# Design review: a minibinder against bacterial acyl carrier protein

Target, a bacterial acyl carrier protein: MELEKLKEIIARELQHVKKEEITEDSRFVEDLNADSLDIVQIIMGIEEEFGIEIPEEASFQIKTVGEAHKAILKALGK

Starting design, an 86-residue minibinder: SPPVPEAIKRELDELMEQAKAKMRIVEKYMARDTPLVRNSFAAAYGLLDKAKRIAEAAGDKRGVKRFIIAMNIVTHIHNLFVAAHQ

Modelled complex:
Amino acid sequence: MELEKLKEIIARELQHVKKEEITEDSRFVEDLNADSLDIVQIIMGIEEEFGIEIPEEASFQIKTVGEAHKAILKALGK
Amino acid sequence: SPPVPEAIKRELDELMEQAKAKMRIVEKYMARDTPLVRNSFAAAYGLLDKAKRIAEAAGDKRGVKRFIIAMNIVTHIHNLFVAAHQ
């Protein structure tokens, strides 16, 4: 459920990316062709969707969809 | 606190899109240390700083966080650029 919502957020923010193309191994920049600042919108979308706060440092550390998914689960206590 | 006016939200979104355009130039050409790349870094940072100040003045706390994160990303990439060209 969280992963599917994450993919929806990514596809919304990266309009050239289809939700079905996204896997946990997908790298935002290298595989999904995100520009460096697209990550900001994805982070803000995650916070809004899940009602969580992501540390500002995570923007440098999260490089794949799977890493974002783990960060969401950790923030939710899962 | 009062909602952020729609005109301010639009201005902040436009500043973000302009900063993204500058960072696309940086990312395409940063293999070389050129005025185009350096000026694009400076422009992106300046646009984001302007957006942050507008968000602060409007009481848009989520907007302030948005632009702080964006400025941190630009700074991180700039540090990589500087290190790559020492």

The site was a largely helical surface of the target, where hydrophobic L37, V40, M44 and F60 lay alongside S36 and the acidic D35, D38, E47, E48 and E56. Binder helix 1 covered the stretch from D35 to D38, while helix 3 ran across V40, M44 and F60. All structures and binding effects described here came from computation, not experiment.

Each round tested one mutation on the working design, the best sequence up to that point.

## Around target L37 and M44

Round 1 made A70S in helix 3, where the alanine had only grazed target L37 and V40. Against the starting design, predicted binding was a tie, and the mutation was set aside. The serine grazed the same pair, which suggested that either small side chain could fit.

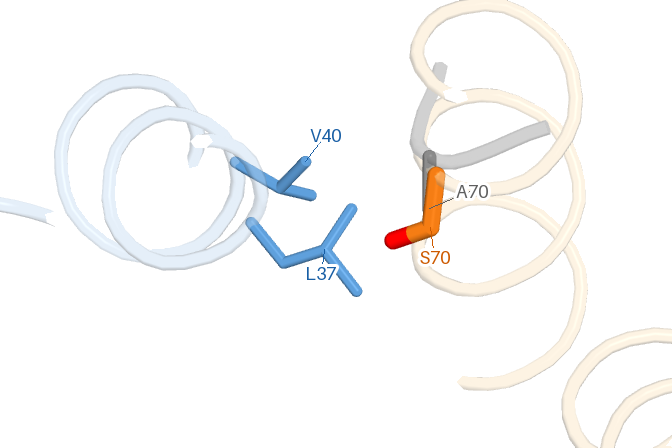
A70S beside target L37 and V40, with the old side chain in gray, the new one in orange and target residues in blue. Here and below, any dashes link polar atoms that lie close in one sampled model; the description keeps to bonds found in a majority of the models.

Round 2, K20E, reversed the charge of a helix 1 lysine that had rested on target L37 and formed a salt bridge with D38. The complex was predicted to form about as readily, and K20 stayed. The glutamate still lay against L37 but brought a like charge near D38, so the packing may have mattered more here than the charge.

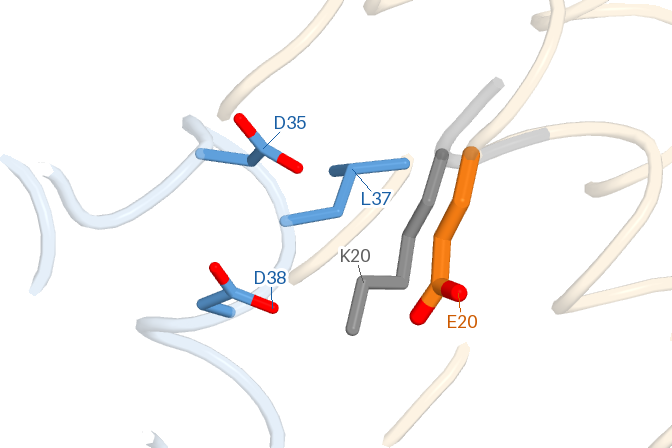
K20E with target D35, L37 and D38.

Round 3 tested R62K in helix 3, where the arginine had leaned on target M44 and hydrogen-bonded to its backbone. With lysine, computed affinity stayed roughly where it was, and R62 was retained. K62 only brushed target M44 and E48, and binder R66 lost its own contact with M44. These interactions apparently contributed little.

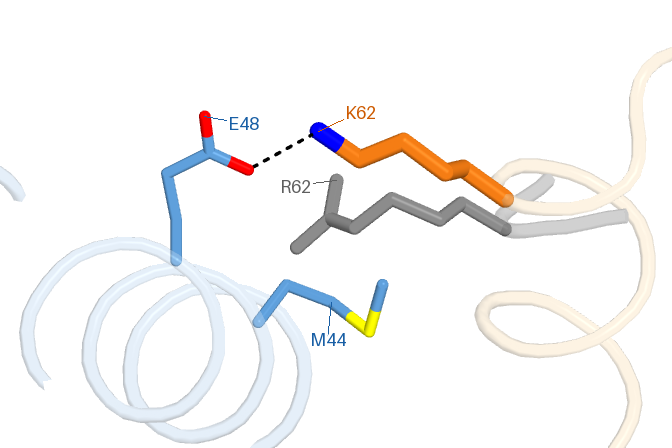
R62K with target M44 and E48.

Round 4, R24V, removed a helix 1 arginine that had formed a salt bridge with target D35. Per the model, the mutation probably did not alter affinity, and it was not adopted. The valine packed against D35, while binder N72 gained a hydrogen bond to target E56. Salt bridges open to water are often worth little, which may have been true here.

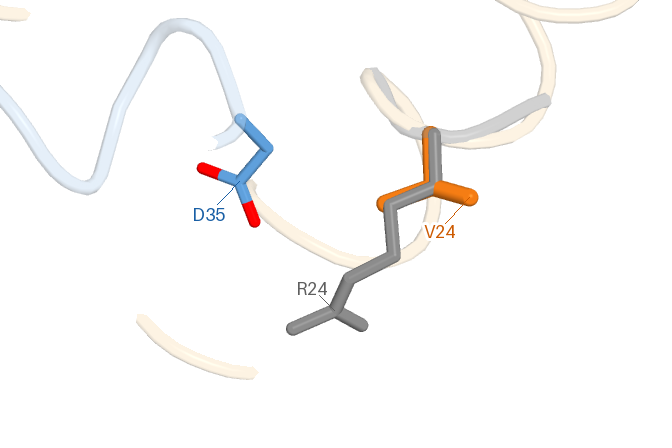
R24V beside target D35.

## Helix 3 opposite target E47

Round 5 made K65W. The lysine had formed salt bridges with target E47 and E53 and a hydrogen bond to the backbone of I54. Engineered into the working design, the mutation greatly loosened predicted binding and was rejected. The complex could not be modelled with confidence, leaving no new contacts to interpret. A bulky, neutral ring was plausibly a poor substitute for a flexible cation among acidic residues.

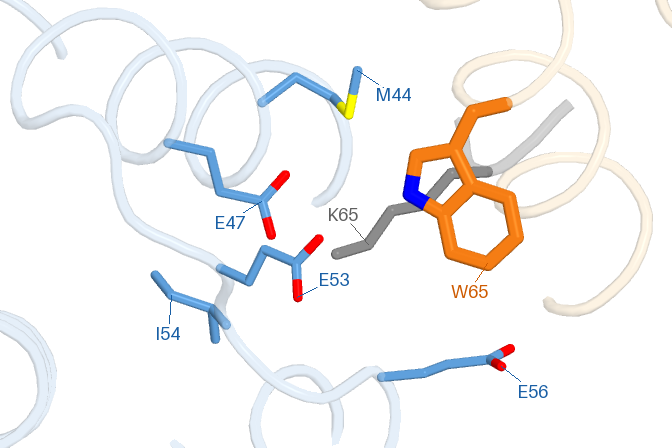
K65W with target M44, E47, E53, I54 and E56.

Round 6 tried I69Q, one helical turn further on, where the isoleucine had packed against target V40. The sequence containing glutamine bound with essentially unchanged tightness in the model and was not kept. Q69 made only glancing contact with target V40, M44 and E47, suggesting that the isoleucine's packing had been dispensable.

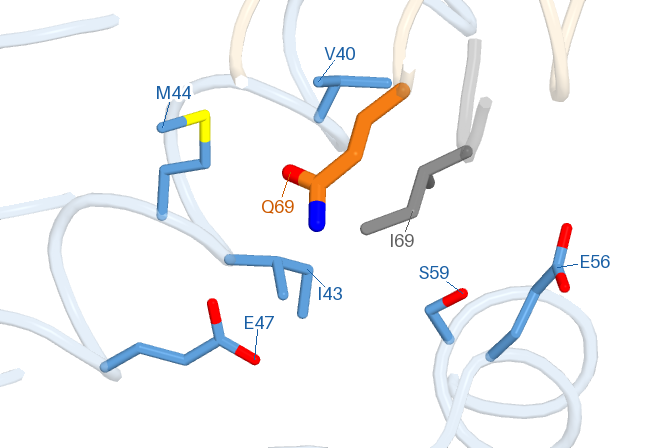
I69Q with target V40, I43, M44, E47, E56 and S59.

Round 7, I69R, replaced the same isoleucine over target V40. In predicted binding, the advantage went to the variant, which became the working design. The arginine preserved the V40 contact and added a salt bridge to target E47 and a hydrogen bond to the I54 backbone. Binder N72 also engaged target E56, although it had done so in earlier ties. Since neutral glutamine had brought no gain, a positive charge long enough to reach E47 was the likelier explanation.

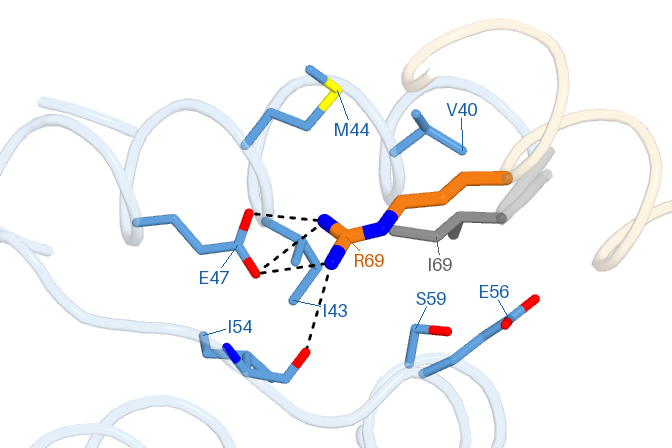
I69R with target V40, I43, M44, E47, I54, E56 and S59.

## Helix 3 over target L37 and V40

Round 8 introduced A70V into the design now carrying R69. The alanine had sat just within reach of target L37 and V40. With this mutation, the complex was predicted to form far less readily, and it was dropped. Valine pressed against both residues, so closer contact was no guarantee of improvement. Its branched side chain may have crowded the interface, and it also suits a helix less well than alanine.

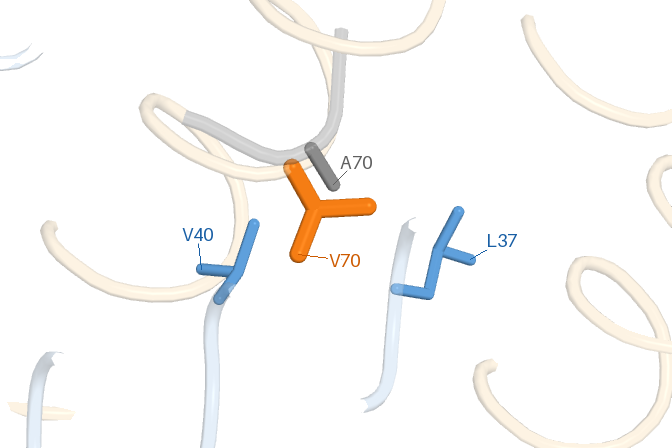
A70V beside target L37 and V40.

Round 9 returned to A70S, again replacing the alanine that skimmed target L37 and V40, this time with R69 present. With serine, predicted affinity rose, and the mutation was carried forward. The contacts remained as light as before and did not explain the gain. The same mutation had tied in round 1, so its value seemed to depend on the neighboring arginine.

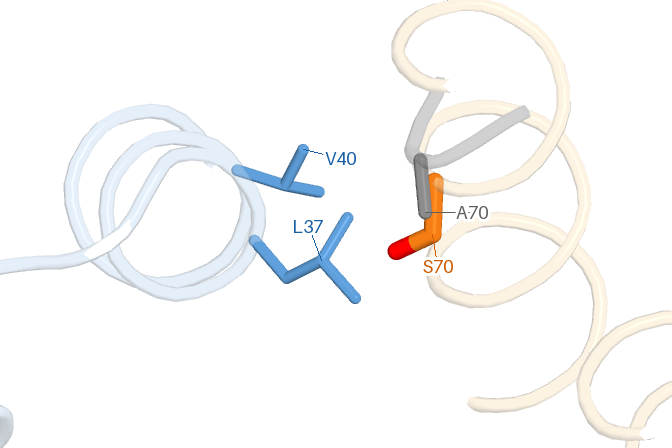
A70S in round 9, with target L37 and V40.

Round 10 made I73M, at an isoleucine that lay across target S36, L37, V40 and F60. Per the model, the mutation probably boosted affinity, and it joined the working design. Methionine touched the same residues, so no new partner accounted for the result. Its flexible, unbranched chain may simply have followed this mostly hydrophobic surface more closely.

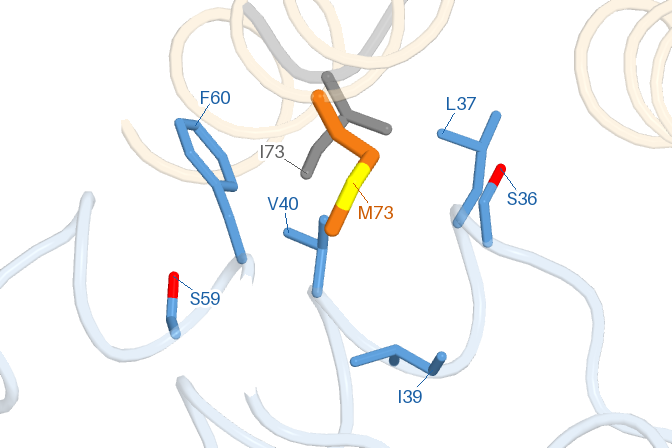
I73M with target S36, L37, I39, V40, S59 and F60.

## Along target D35 to Q41

Round 11, M23E, altered a helix 1 methionine that had rested against target L37. Built into the working design, the mutation preserved modelled binding, and M23 was kept. The glutamate maintained the L37 contact and hydrogen-bonded to target S36, perhaps offsetting the cost of bringing a carboxylate to an acidic surface.

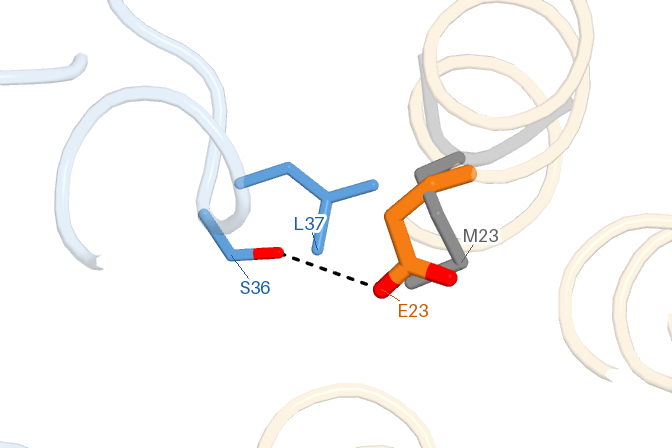
M23E beside target S36 and L37.

Round 12 tested R66S in helix 3, where the arginine had lain along target Q41 and M44. The sequence containing serine was predicted to bind about as tightly, leaving the working design unchanged. S66 hydrogen-bonded to Q41 and still met M44, so neither length nor charge appeared essential there.

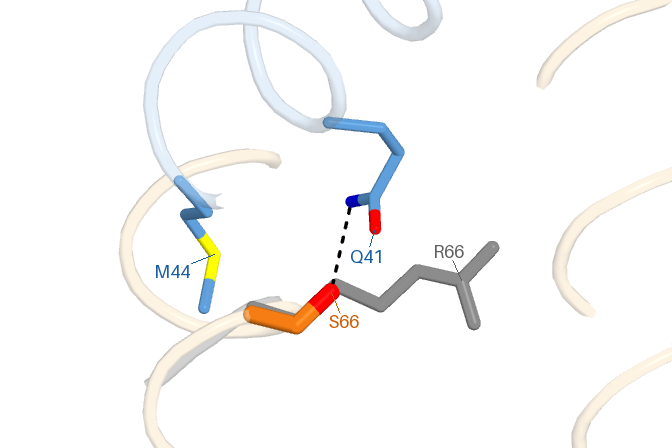
R66S with target Q41 and M44.

Round 13 made K20V. By then the lysine packed against target D35 and L37 as well as pairing with D38. In predicted binding, the advantage went to the working design, which kept K20. Valine retained only the L37 contact, and binder L48, in helix 2, lost touch with L37. Glutamate had been tolerated, albeit in the starting sequence, so reduced reach or branching seemed a better explanation than lost charge alone.

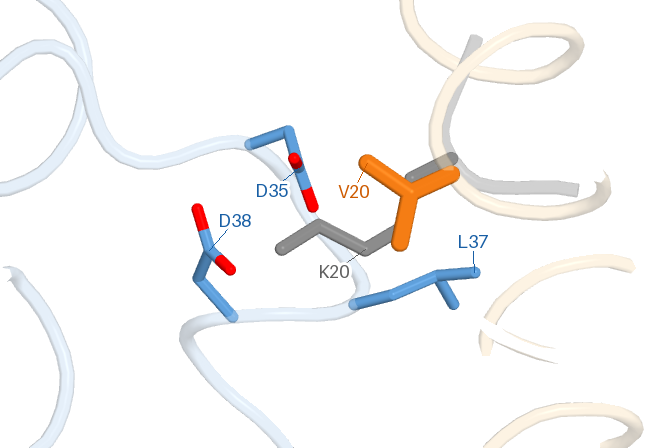
K20V with target D35, L37 and D38.

Round 14, M23Y, put an aromatic ring in place of the methionine on target L37. The complex was expected to form less readily, and the mutation was discarded. Tyrosine packed against target S36 and L37, but binder M16 and L48 came away from L37, and binder K20 from target D35. The ring may have disturbed neighbors that the slimmer methionine and glutamate left in place.

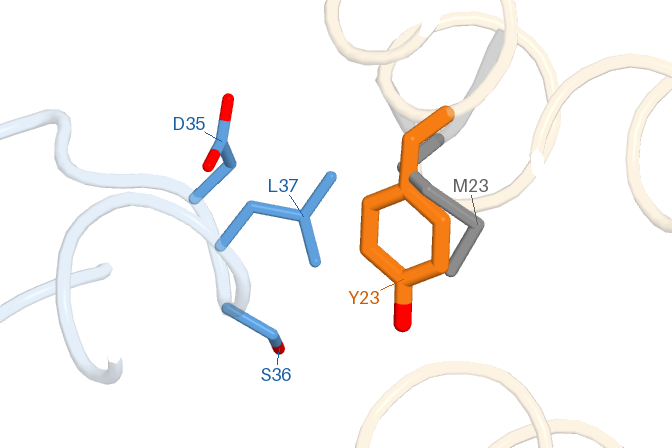
M23Y with target D35, S36 and L37.

## Helix 3 from target M44 to F60

Round 15 made R69P, at an arginine that now lay on target M44 and held its salt bridge with E47. With proline, computed affinity fell sharply, and R69 stayed. P69 scarcely reached target V40, M44 and E56, and binder K65 lost its packing against M44. The salt bridge was gone, and proline, which lacks a backbone amide hydrogen, probably disrupted the helix as well.

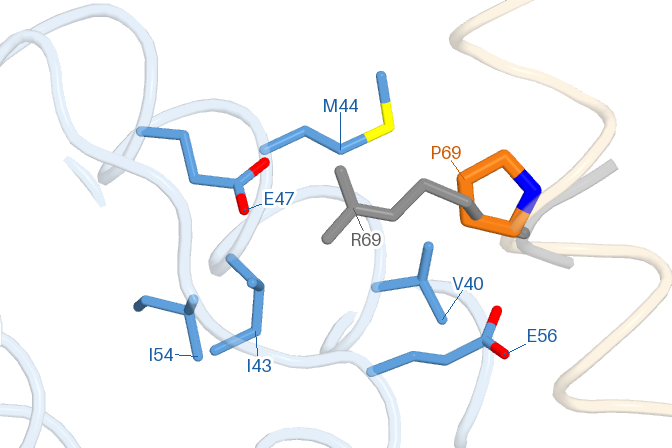
R69P with target V40, I43, M44, E47, I54 and E56.

Round 16, H76V, replaced a histidine that had sat against target F60. Per the model, the mutation probably lowered affinity, and it was not taken up. Valine still contacted F60, so the cause was uncertain. A flat ring may have matched the phenylalanine better than a short, branched side chain did.

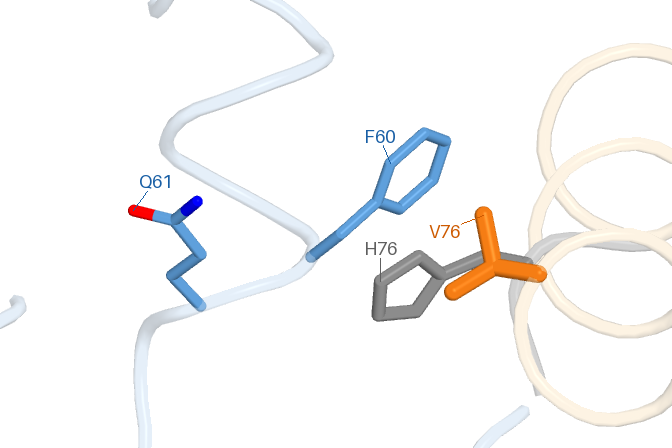
H76V beside target F60 and Q61.

## The interface as a whole

The best design combined I69R, A70S and I73M, all in helix 3. Its predicted binding was far better than that of the starting design, and its interface was modelled with confidence.

Final design: SPPVPEAIKRELDELMEQAKAKMRIVEKYMARDTPLVRNSFAAAYGLLDKAKRIAEAAGDKRGVKRFIRSMNMVTHIHNLFVAAHQ

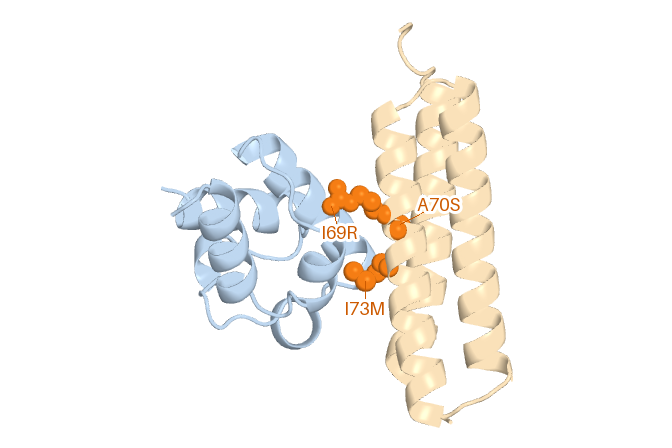
The final complex, with the target in pale blue, the binder in pale orange and the side chains changed by I69R, A70S and I73M as orange spheres.

The predictions favored an unbroken helix 3 presenting long, positive side chains to target E47, as binder K65 and R69 did. Over target L37, V40 and F60, they favored a small residue at binder position 70 (serine, once R69 was present), a flexible hydrophobic methionine at 73, and histidine over valine at 76. In helix 1, fairly long, flexible side chains at 20 and 23 suited the surface around target L37, and glutamate was tolerated at each.

Binder positions 24, 62 and 66 each accepted the one substitution tried and looked the most open to variation. The predictions argued against bulky aromatics at 23 and 65, valine at 20, 70 and 76, and proline at 69, with the heaviest penalties at 65, 69 and 70.